Student: The target is a universal stress protein from Miltoncostaea, possibly just one domain of it: MTTAYHHIACCLDDSDAARRALEEARRLRAIGEGRLSLVHVAQFPLPYAIGFGAPQPNPADLLDAARGWLEETAADVPEASPVLLEGYPPAETCAWAADNAVDLIICAAHRSLPQRLALGSFAHYMVNHAPCPVLVLRARPQAEGRR

The starting binder is an antibody Fv, numbered sequentially along each chain: VH: QVQLVQSGAEVKKPGSSVKVSCKASGGNISLLAISWVRQAPGQGLEWMGWIRSNKGEINYAQKFQGRVIITADESSNTAYMELNSLKSEDTAVYYCAKMRMSYYLRDDDGSPSALAIWGQGTMVTVSS VL: DIVLTQTPLSLPVSLGDQASISCRSSQSLLDRYGLNSLHWYLQKPGQSPKLLIYKGFIQASGVPDRFSGSGSGTDFTLKISRVEAEDLGVYFCSQTTESGVVTFGAGTKLELK

Computed backbone of the complex, before any changes:
Amino acid sequence: MTTAYHHIACCLDDSDAARRALEEARRLRAIGEGRLSLVHVAQFPLPYAIGFGAPQPNPADLLDAARGWLEETAADVPEASPVLLEGYPPAETCAWAADNAVDLIICAAHRSLPQRLALGSFAHYMVNHAPCPVLVLRARPQAEGRR
Amino acid sequence: QVQLVQSGAEVKKPGSSVKVSCKASGGNISLLAISWVRQAPGQGLEWMGWIRSNKGEINYAQKFQGRVIITADESSNTAYMELNSLKSEDTAVYYCAKMRMSYYLRDDDGSPSALAIWGQGTMVTVSS
Amino acid sequence: DIVLTQTPLSLPVSLGDQASISCRSSQSLLDRYGLNSLHWYLQKPGQSPKLLIYKGFIQASGVPDRFSGSGSGTDFTLKISRVEAEDLGVYFCSQTTESGVVTFGAGTKLELK
């Protein structure tokens, strides 16, 4: 074996696409037996709240809720270490990866399945700014539209 | 994880210069925001400046402007702090530290925040 | 110039006590996003400082839950719910400006009675 990843960061949110990314991260981590980090970024500030003049959520409450979710999700993945960050998700993820010697970032192409021809904003940022290789998982082709 | 390992203790005469090194492992020095902080014996912490070389960002504390030079060398993965015209009151432990960068907007270059990871320190003694 | 004033400068405790350390800033540290650019460090004897709390209340990785930060604007507090022997040392608050200028408080020495 000529290459094994020593530290894989899997980008998590509350989406089916992120769950598929996690499955792949677990398989790739098992090959090299390296570190696996489950990275979730609690987004702050919320851009739409700024535009509507609404106050931002209390940062402590936002982080507490995100921590609870991440701990529950990580409980099913005993080989991984949960990582909670706050801020702009793709930029915070890239910065954390650089700080922690991450040699592979795994993320989904989209948070959901609106259109498969374009990358979501998170994945687009990752492929342009990440400090290491990025594996972007696309959604499977839908049966609708087949000939 | 990033680790910072500094050069060994030095004894210097007044009027000379010292150059302390800070070698990074587990990360690329040119992408890191590295701050320099000193602590005189029995005293508190005093910030000297910081560098993020891939962005061309350097900032010096006003007290050290004109005496301190902070650089980074990507090929050796090492940051340096040089302090010129040494005086006895420059006797201190010198630390390098990696700053956490906080990002809140898509196009933000990040804002420096806390000193998240510290080197072990380098004692510099200035005596006649 | 931002000045950080820590009180007390020395805090004698017994193991198991709750401890509180105050940091007051000469200017508001609240940023445009509603977070405070106020951070806390512990320097144990003979060691480098280590980050405990950043942005006023956020625990750094690996920091025990007994450490908490609170406050906003100009007045900040670090609390230790149950002091352990490994918590002894000097606590510093700091602030960081948007351009990366850092200032430190004078420190609070947490020591046994």

Where do they meet?

Tutor: The heavy chain covers the target's Tyr88 and a helix bearing Glu92 and Asp99. The light chain faces hydrophobic Phe44, Pro45, Pro59 and Leu63, and both chains reach Glu86. All structures and binding changes here are computed, not measured. Each step mutates the incumbent, the best design so far.

Student: Heavy-chain Leu105, in CDR-H3, only grazes the target's Tyr88. What does p.Leu105Val do?

Tutor: Predicted binding is essentially unchanged, so the incumbent stays. Valine grazes Tyr88 too, suggesting that leucine's extra length adds little.

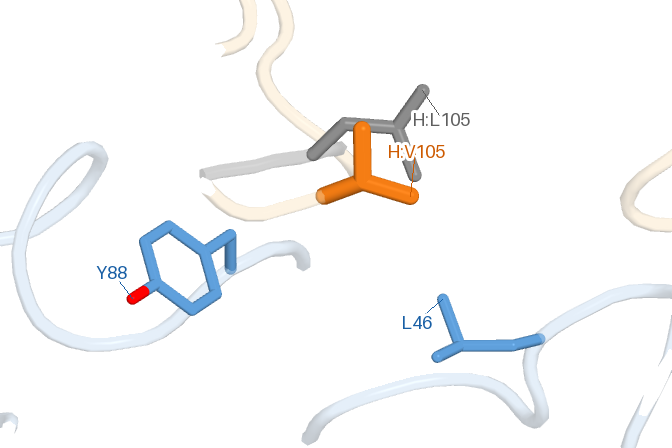
Heavy-chain p.Leu105Val beside target Leu46 and Tyr88, with the old side chain gray, the new one orange and the target blue. Each close-up shows one of several predicted models, with close polar atoms joined by dashes; the text counts only contacts that most of the models share.

Student: And heavy-chain p.Leu105Gly, at that same spot?

Tutor: Predicted binding is greatly reduced, with no reliable pose. So faint a contact hardly explains that; glycine may make the loop too flexible.

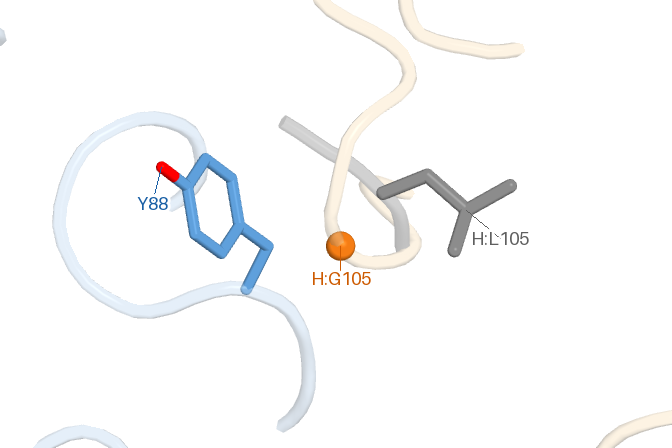
Heavy-chain p.Leu105Gly, overlaid on the incumbent's pose, near target Tyr88.

Student: Light-chain Tyr33, in CDR-L1, rests on the target's Pro45. What about p.Tyr33Val there, with heavy-chain p.Leu105Ala?

Tutor: The pair improves predicted binding and becomes the incumbent. Val33 still meets Pro45, and Ala105 brushes Tyr88. Heavy-chain Arg106 gains target Tyr125, while heavy-chain Tyr104 loses Pro45. Smaller side chains may let the loops settle differently, but neither mutation can be credited alone.

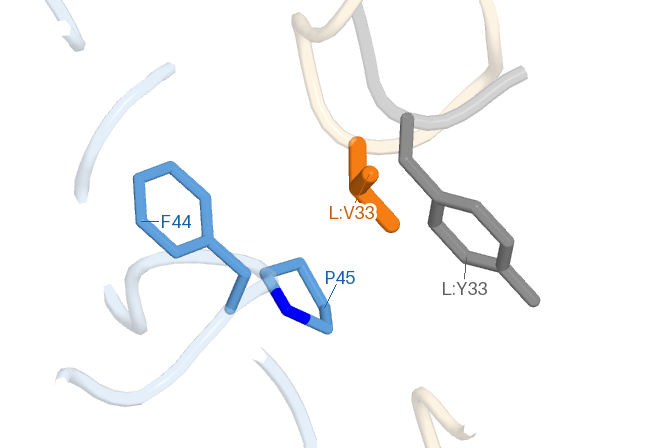
Light-chain p.Tyr33Val with target Phe44 and Pro45.

Student: Light-chain framework Tyr54 lies against the target's Glu86 and hydrogen-bonds to it, while Val33 touches Pro45. Suppose we combine light-chain p.Val33Glu and p.Tyr54Pro?

Tutor: Predicted binding is sharply reduced, and no dependable pose emerges. Either could be responsible: glutamate brings charge to a hydrophobic patch, and proline gives up the hydrogen bond and may distort the framework.

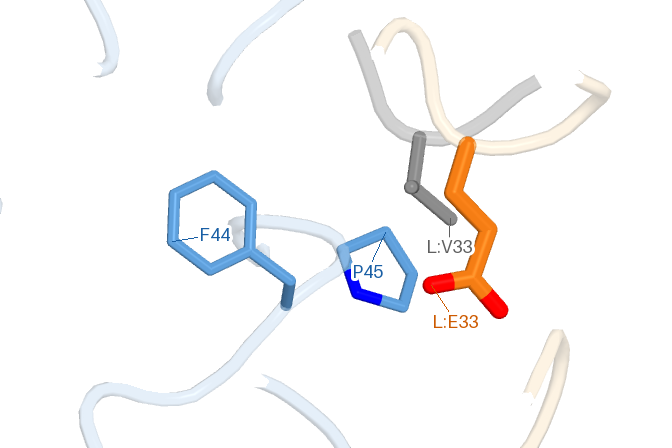
Light-chain p.Val33Glu, overlaid on the incumbent's pose, near target Phe44 and Pro45.

Student: Heavy-chain Arg106 contacts the target's Tyr88 and Tyr125 and hydrogen-bonds to His124. How does p.Arg106Leu fare?

Tutor: It reduces predicted binding. Leucine keeps both tyrosine contacts but cannot make the hydrogen bond, so arginine's long reach and polar tip probably help.

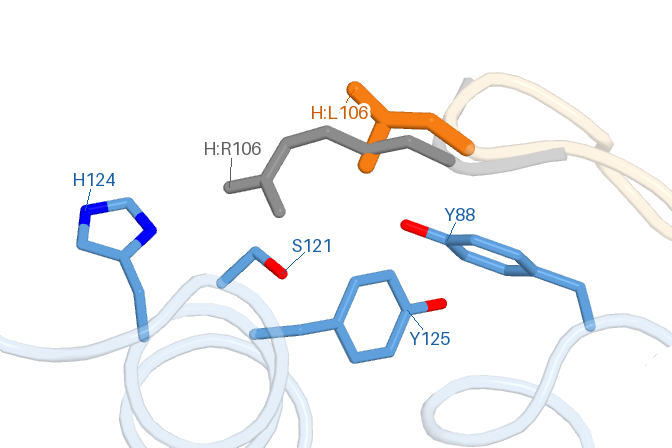
Heavy-chain p.Arg106Leu among target Tyr88, Ser121, His124 and Tyr125.

Student: Light-chain Gly34 just brushes the target's Pro59. What happens with p.Gly34Arg?

Tutor: There is a large reduction in predicted binding, and the placement becomes uncertain. Arginine may not fit, or CDR-L1 may need a backbone shape that favors glycine.

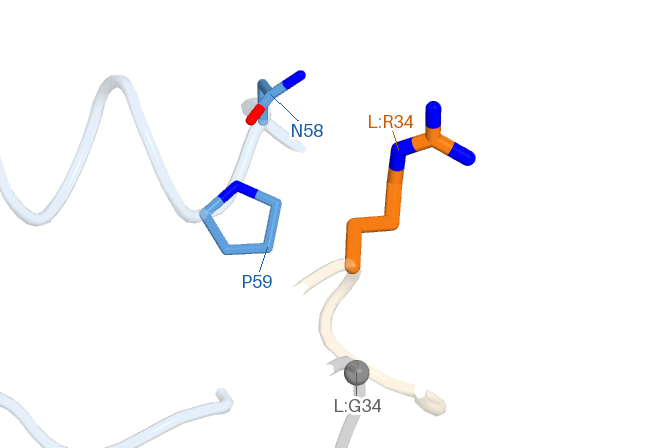
Light-chain p.Gly34Arg near target Asn58 and Pro59.

Student: Heavy-chain Tyr103 lies on the target's Ala91 and Ala95, with hydrogen bonds to the backbone at Tyr88 and Glu92. Light-chain Leu35 touches Phe44. What of heavy-chain p.Tyr103Ser with light-chain p.Leu35Thr?

Tutor: Together they reduce predicted binding greatly, leaving no trustworthy pose. Both swap a larger side chain for a small polar one, probably sacrificing packing, though their shares are unknown.

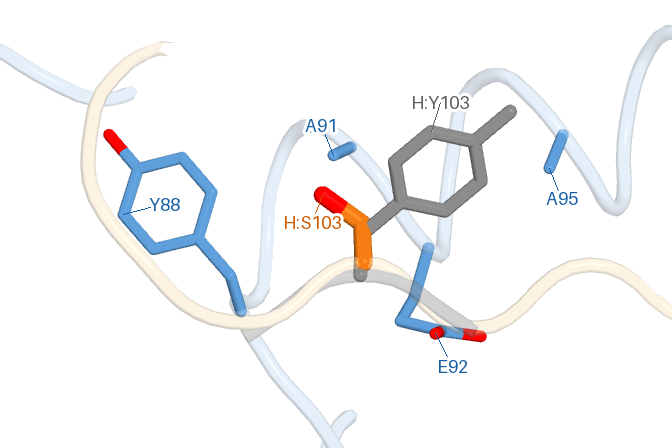
Heavy-chain p.Tyr103Ser, overlaid on the incumbent's pose, with target Tyr88, Ala91, Glu92 and Ala95.

Student: Heavy-chain Lys98 leans on the target's Asp99 and forms a salt bridge with it. And with p.Lys98Met?

Tutor: Predicted binding is about unchanged, so lysine stays. Methionine touches Asp99 without the bridge. Heavy-chain Gly26 gains a backbone hydrogen bond to target Ala101, and heavy-chain Leu31 and Leu32 reach Ala98 and Asp99, which may compensate.

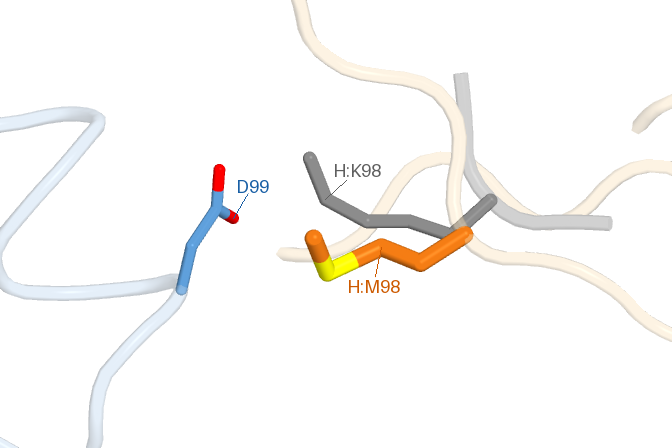
Heavy-chain p.Lys98Met beside target Asp99.

Student: Heavy-chain Gly27, in CDR-H1, and Ser102, in CDR-H3, skim the target's Ala98 and Glu92 respectively. What about p.Gly27Tyr with p.Ser102Ala?

Tutor: Predicted binding is much reduced. Tyr27 settles against Ala98 and Ala102 still skims Glu92, but heavy-chain Tyr104 loses target Phe44 and Arg106 loses Tyr125. Either mutation may have shifted CDR-H3.

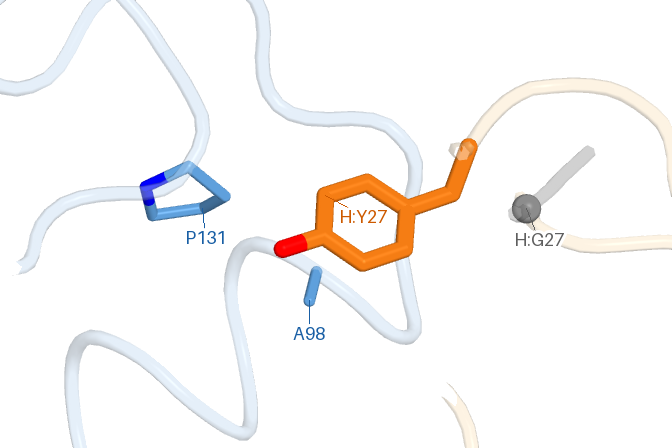
Heavy-chain p.Gly27Tyr with target Ala98 and Pro131.

Student: Take heavy-chain p.Ser102Arg and p.Ala105Val, where the old residues lightly touch target Glu92 and Tyr88.

Tutor: The result is heavily reduced predicted binding, with no credible pose. Valine was tolerated at 105 in the starting design, so I suspect Arg102, perhaps too bulky despite the acids nearby.

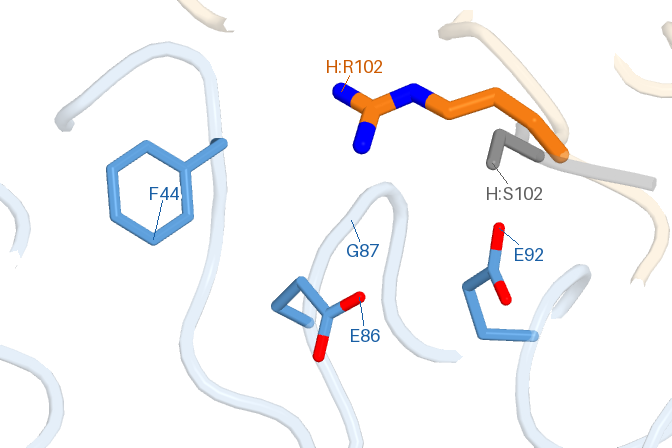
Heavy-chain p.Ser102Arg near target Phe44, Glu86, Gly87 and Glu92.

Student: Light-chain Leu35 sits against the target's Phe44. What does p.Leu35Phe do?

Tutor: Predicted binding is improved, and this becomes the incumbent. Phe35 spans Phe44, Pro59 and Glu86. Light-chain Val33 gains Phe44 and heavy-chain Tyr104 regains Pro45, although heavy-chain Arg106 loses Tyr125. The broad ring seems to fill this largely hydrophobic patch better.

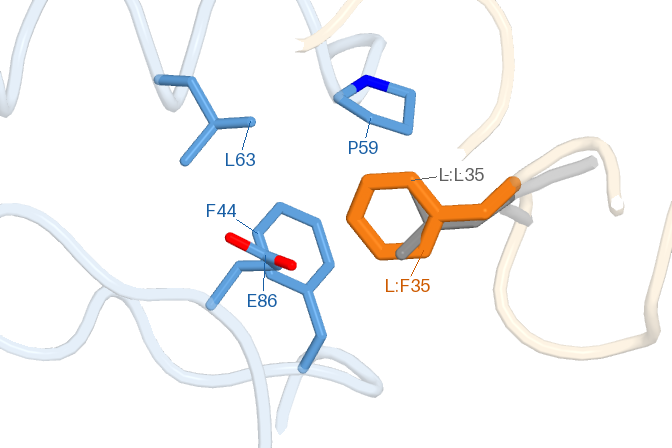
Light-chain p.Leu35Phe among target Phe44, Pro59, Leu63 and Glu86.

Student: Heavy-chain Arg106 now rests on target Tyr88, and light-chain Val33 on Phe44 and Pro45. How about p.Arg106Asp with p.Val33Trp?

Tutor: These reduce predicted binding. Asp106 touches Tyr88 and Tyr125, while Trp33 keeps only Pro45. Tryptophan may be too large, or an acid may suit this acidic site poorly.

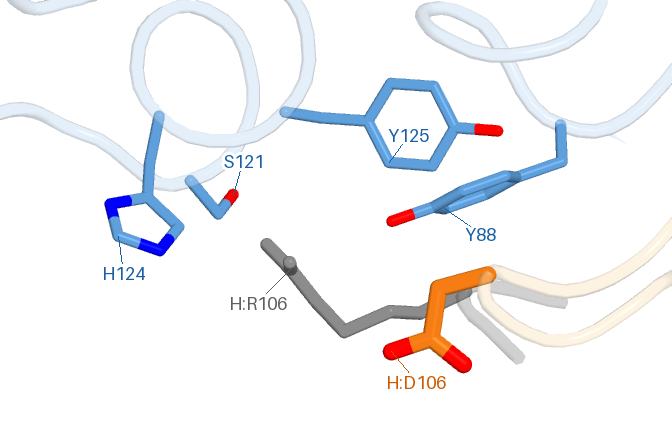
Heavy-chain p.Arg106Asp with target Tyr88, Ser121, His124 and Tyr125.

Student: Light-chain Gly34 grazes target Pro59, and Phe35 covers Phe44, Pro59 and Glu86. What follows from p.Gly34Ala with p.Phe35Leu?

Tutor: Predicted binding is reduced. Ala34 grazes target Gln56 and Leu35 holds only Pro59. Light-chain Val33 loses Phe44, though heavy-chain Arg106 recovers Tyr125. Undoing the phenylalanine gain could explain it, leaving alanine's effect unclear.

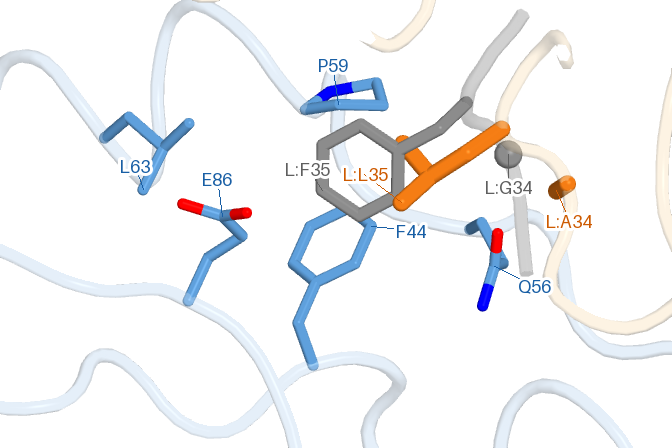
Light-chain p.Phe35Leu and p.Gly34Ala with target Phe44, Gln56, Pro59, Leu63 and Glu86.

Student: And light-chain p.Phe35Leu with heavy-chain p.Ser102Gly, replacing the serine that skims target Glu92?

Tutor: Here the reduction in predicted binding is large. Gly102 still skims Glu92, but Leu35 hardly reaches phenylalanine's three partners. Heavy-chain Tyr104 loses Pro45, light-chain Val33 loses Phe44, and light-chain Lys55 loses its salt bridge to Glu86. A looser CDR-H3 may compound the loss of the ring.

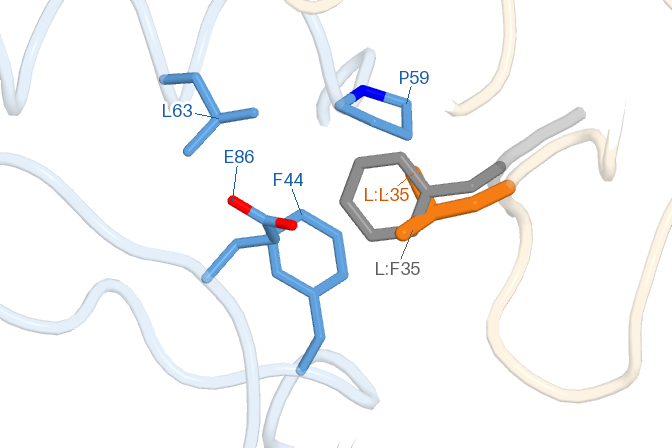
Light-chain p.Phe35Leu among target Phe44, Pro59, Leu63 and Glu86.

Student: Heavy-chain Gly27 has no stable contact now, and light-chain Tyr54 still touches and hydrogen-bonds to target Glu86. What about p.Gly27Arg with p.Tyr54Arg?

Tutor: Improved predicted binding makes this the incumbent. Arg27 lies on target Ala98 and forms a salt bridge with Asp99, while Arg54 forms one with Glu86. Heavy-chain Lys98 loses its packing on Asp99 but keeps its bridge. Matching the target's negative charges is the likely benefit, though neither arginine is tested alone.

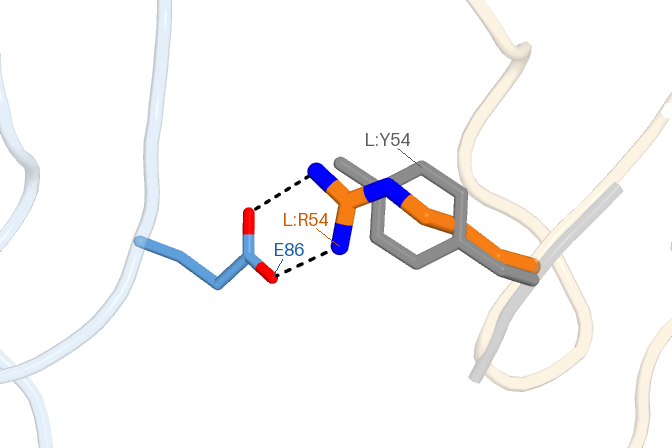
Light-chain p.Tyr54Arg beside target Glu86.

Student: Light-chain Phe35 now contacts target Phe44, Pro59, Leu63 and Glu86, and Arg54 pairs with Glu86. Suppose we make p.Phe35Asn and p.Arg54Gly?

Tutor: Predicted binding is severely reduced, with no convincing pose. Removing both the ring and the charge probably strips away too much.

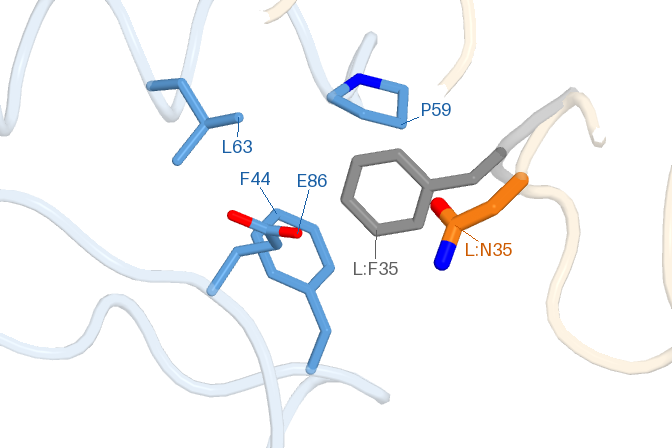
Light-chain p.Phe35Asn, overlaid on the incumbent's pose, with target Phe44, Pro59, Leu63 and Glu86.

Student: Light-chain Ile58, in CDR-L2, shares target Leu63 and Glu86 with Phe35. What about p.Phe35Tyr with p.Ile58Val?

Tutor: Predicted binding is greatly reduced. Tyr35 keeps Phe44, Pro59 and Glu86 but loses Leu63, and Val58 only brushes its partners. Heavy-chain Tyr104 loses Phe44 and Gly87, and light-chain Val33 loses Phe44. The added hydroxyl, the shorter valine or both may upset a close fit.

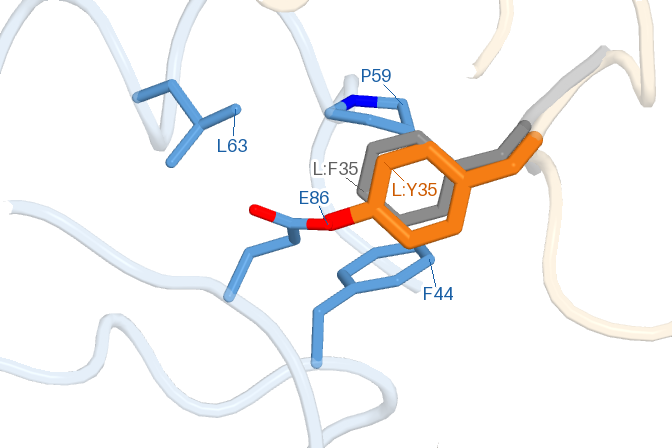
Light-chain p.Phe35Tyr among target Phe44, Pro59, Leu63 and Glu86.

Student: Which design comes out best?

Tutor: The one carrying heavy-chain p.Gly27Arg and p.Leu105Ala with light-chain p.Tyr33Val, p.Leu35Phe and p.Tyr54Arg. Its predicted binding is greatly improved over the start, and its interface is modelled with confidence: VH: QVQLVQSGAEVKKPGSSVKVSCKASGRNISLLAISWVRQAPGQGLEWMGWIRSNKGEINYAQKFQGRVIITADESSNTAYMELNSLKSEDTAVYYCAKMRMSYYARDDDGSPSALAIWGQGTMVTVSS VL: DIVLTQTPLSLPVSLGDQASISCRSSQSLLDRVGFNSLHWYLQKPGQSPKLLIRKGFIQASGVPDRFSGSGSGTDFTLKISRVEAEDLGVYFCSQTTESGVVTFGAGTKLELK

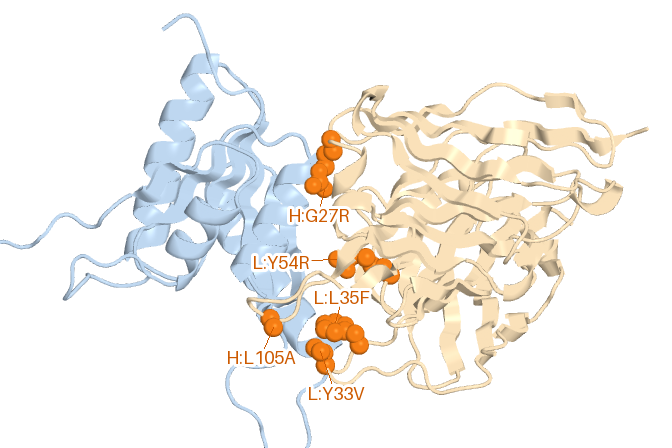
The whole final complex, with the target pale blue, the binder pale orange and side chains that differ from the start as orange spheres.

Student: So what does this target want?

Tutor: The predictions favor hydrophobic cover for its Phe44, Pro45, Pro59 and Leu63, supplied by light-chain Val33, Phe35, Phe57 and Ile58 and heavy-chain Tyr104. Phe35 has the clearest individual support. Heavy-chain Tyr103 lies along the helix, and Arg106, preferred to leucine, rests on target Tyr88.

They also favor positive charges facing the acids: light-chain Arg54 and Lys55 at Glu86, heavy-chain Arg100 at Glu86 and Glu92, and heavy-chain Arg27 and Lys98 at Asp99, though methionine can replace that lysine.

They disfavor glycine at heavy-chain 105 and arginine at light-chain 34. On the weaker evidence of paired mutations, they also favor keeping heavy-chain Ser102 and avoiding acidic or small polar residues against the hydrophobic patch.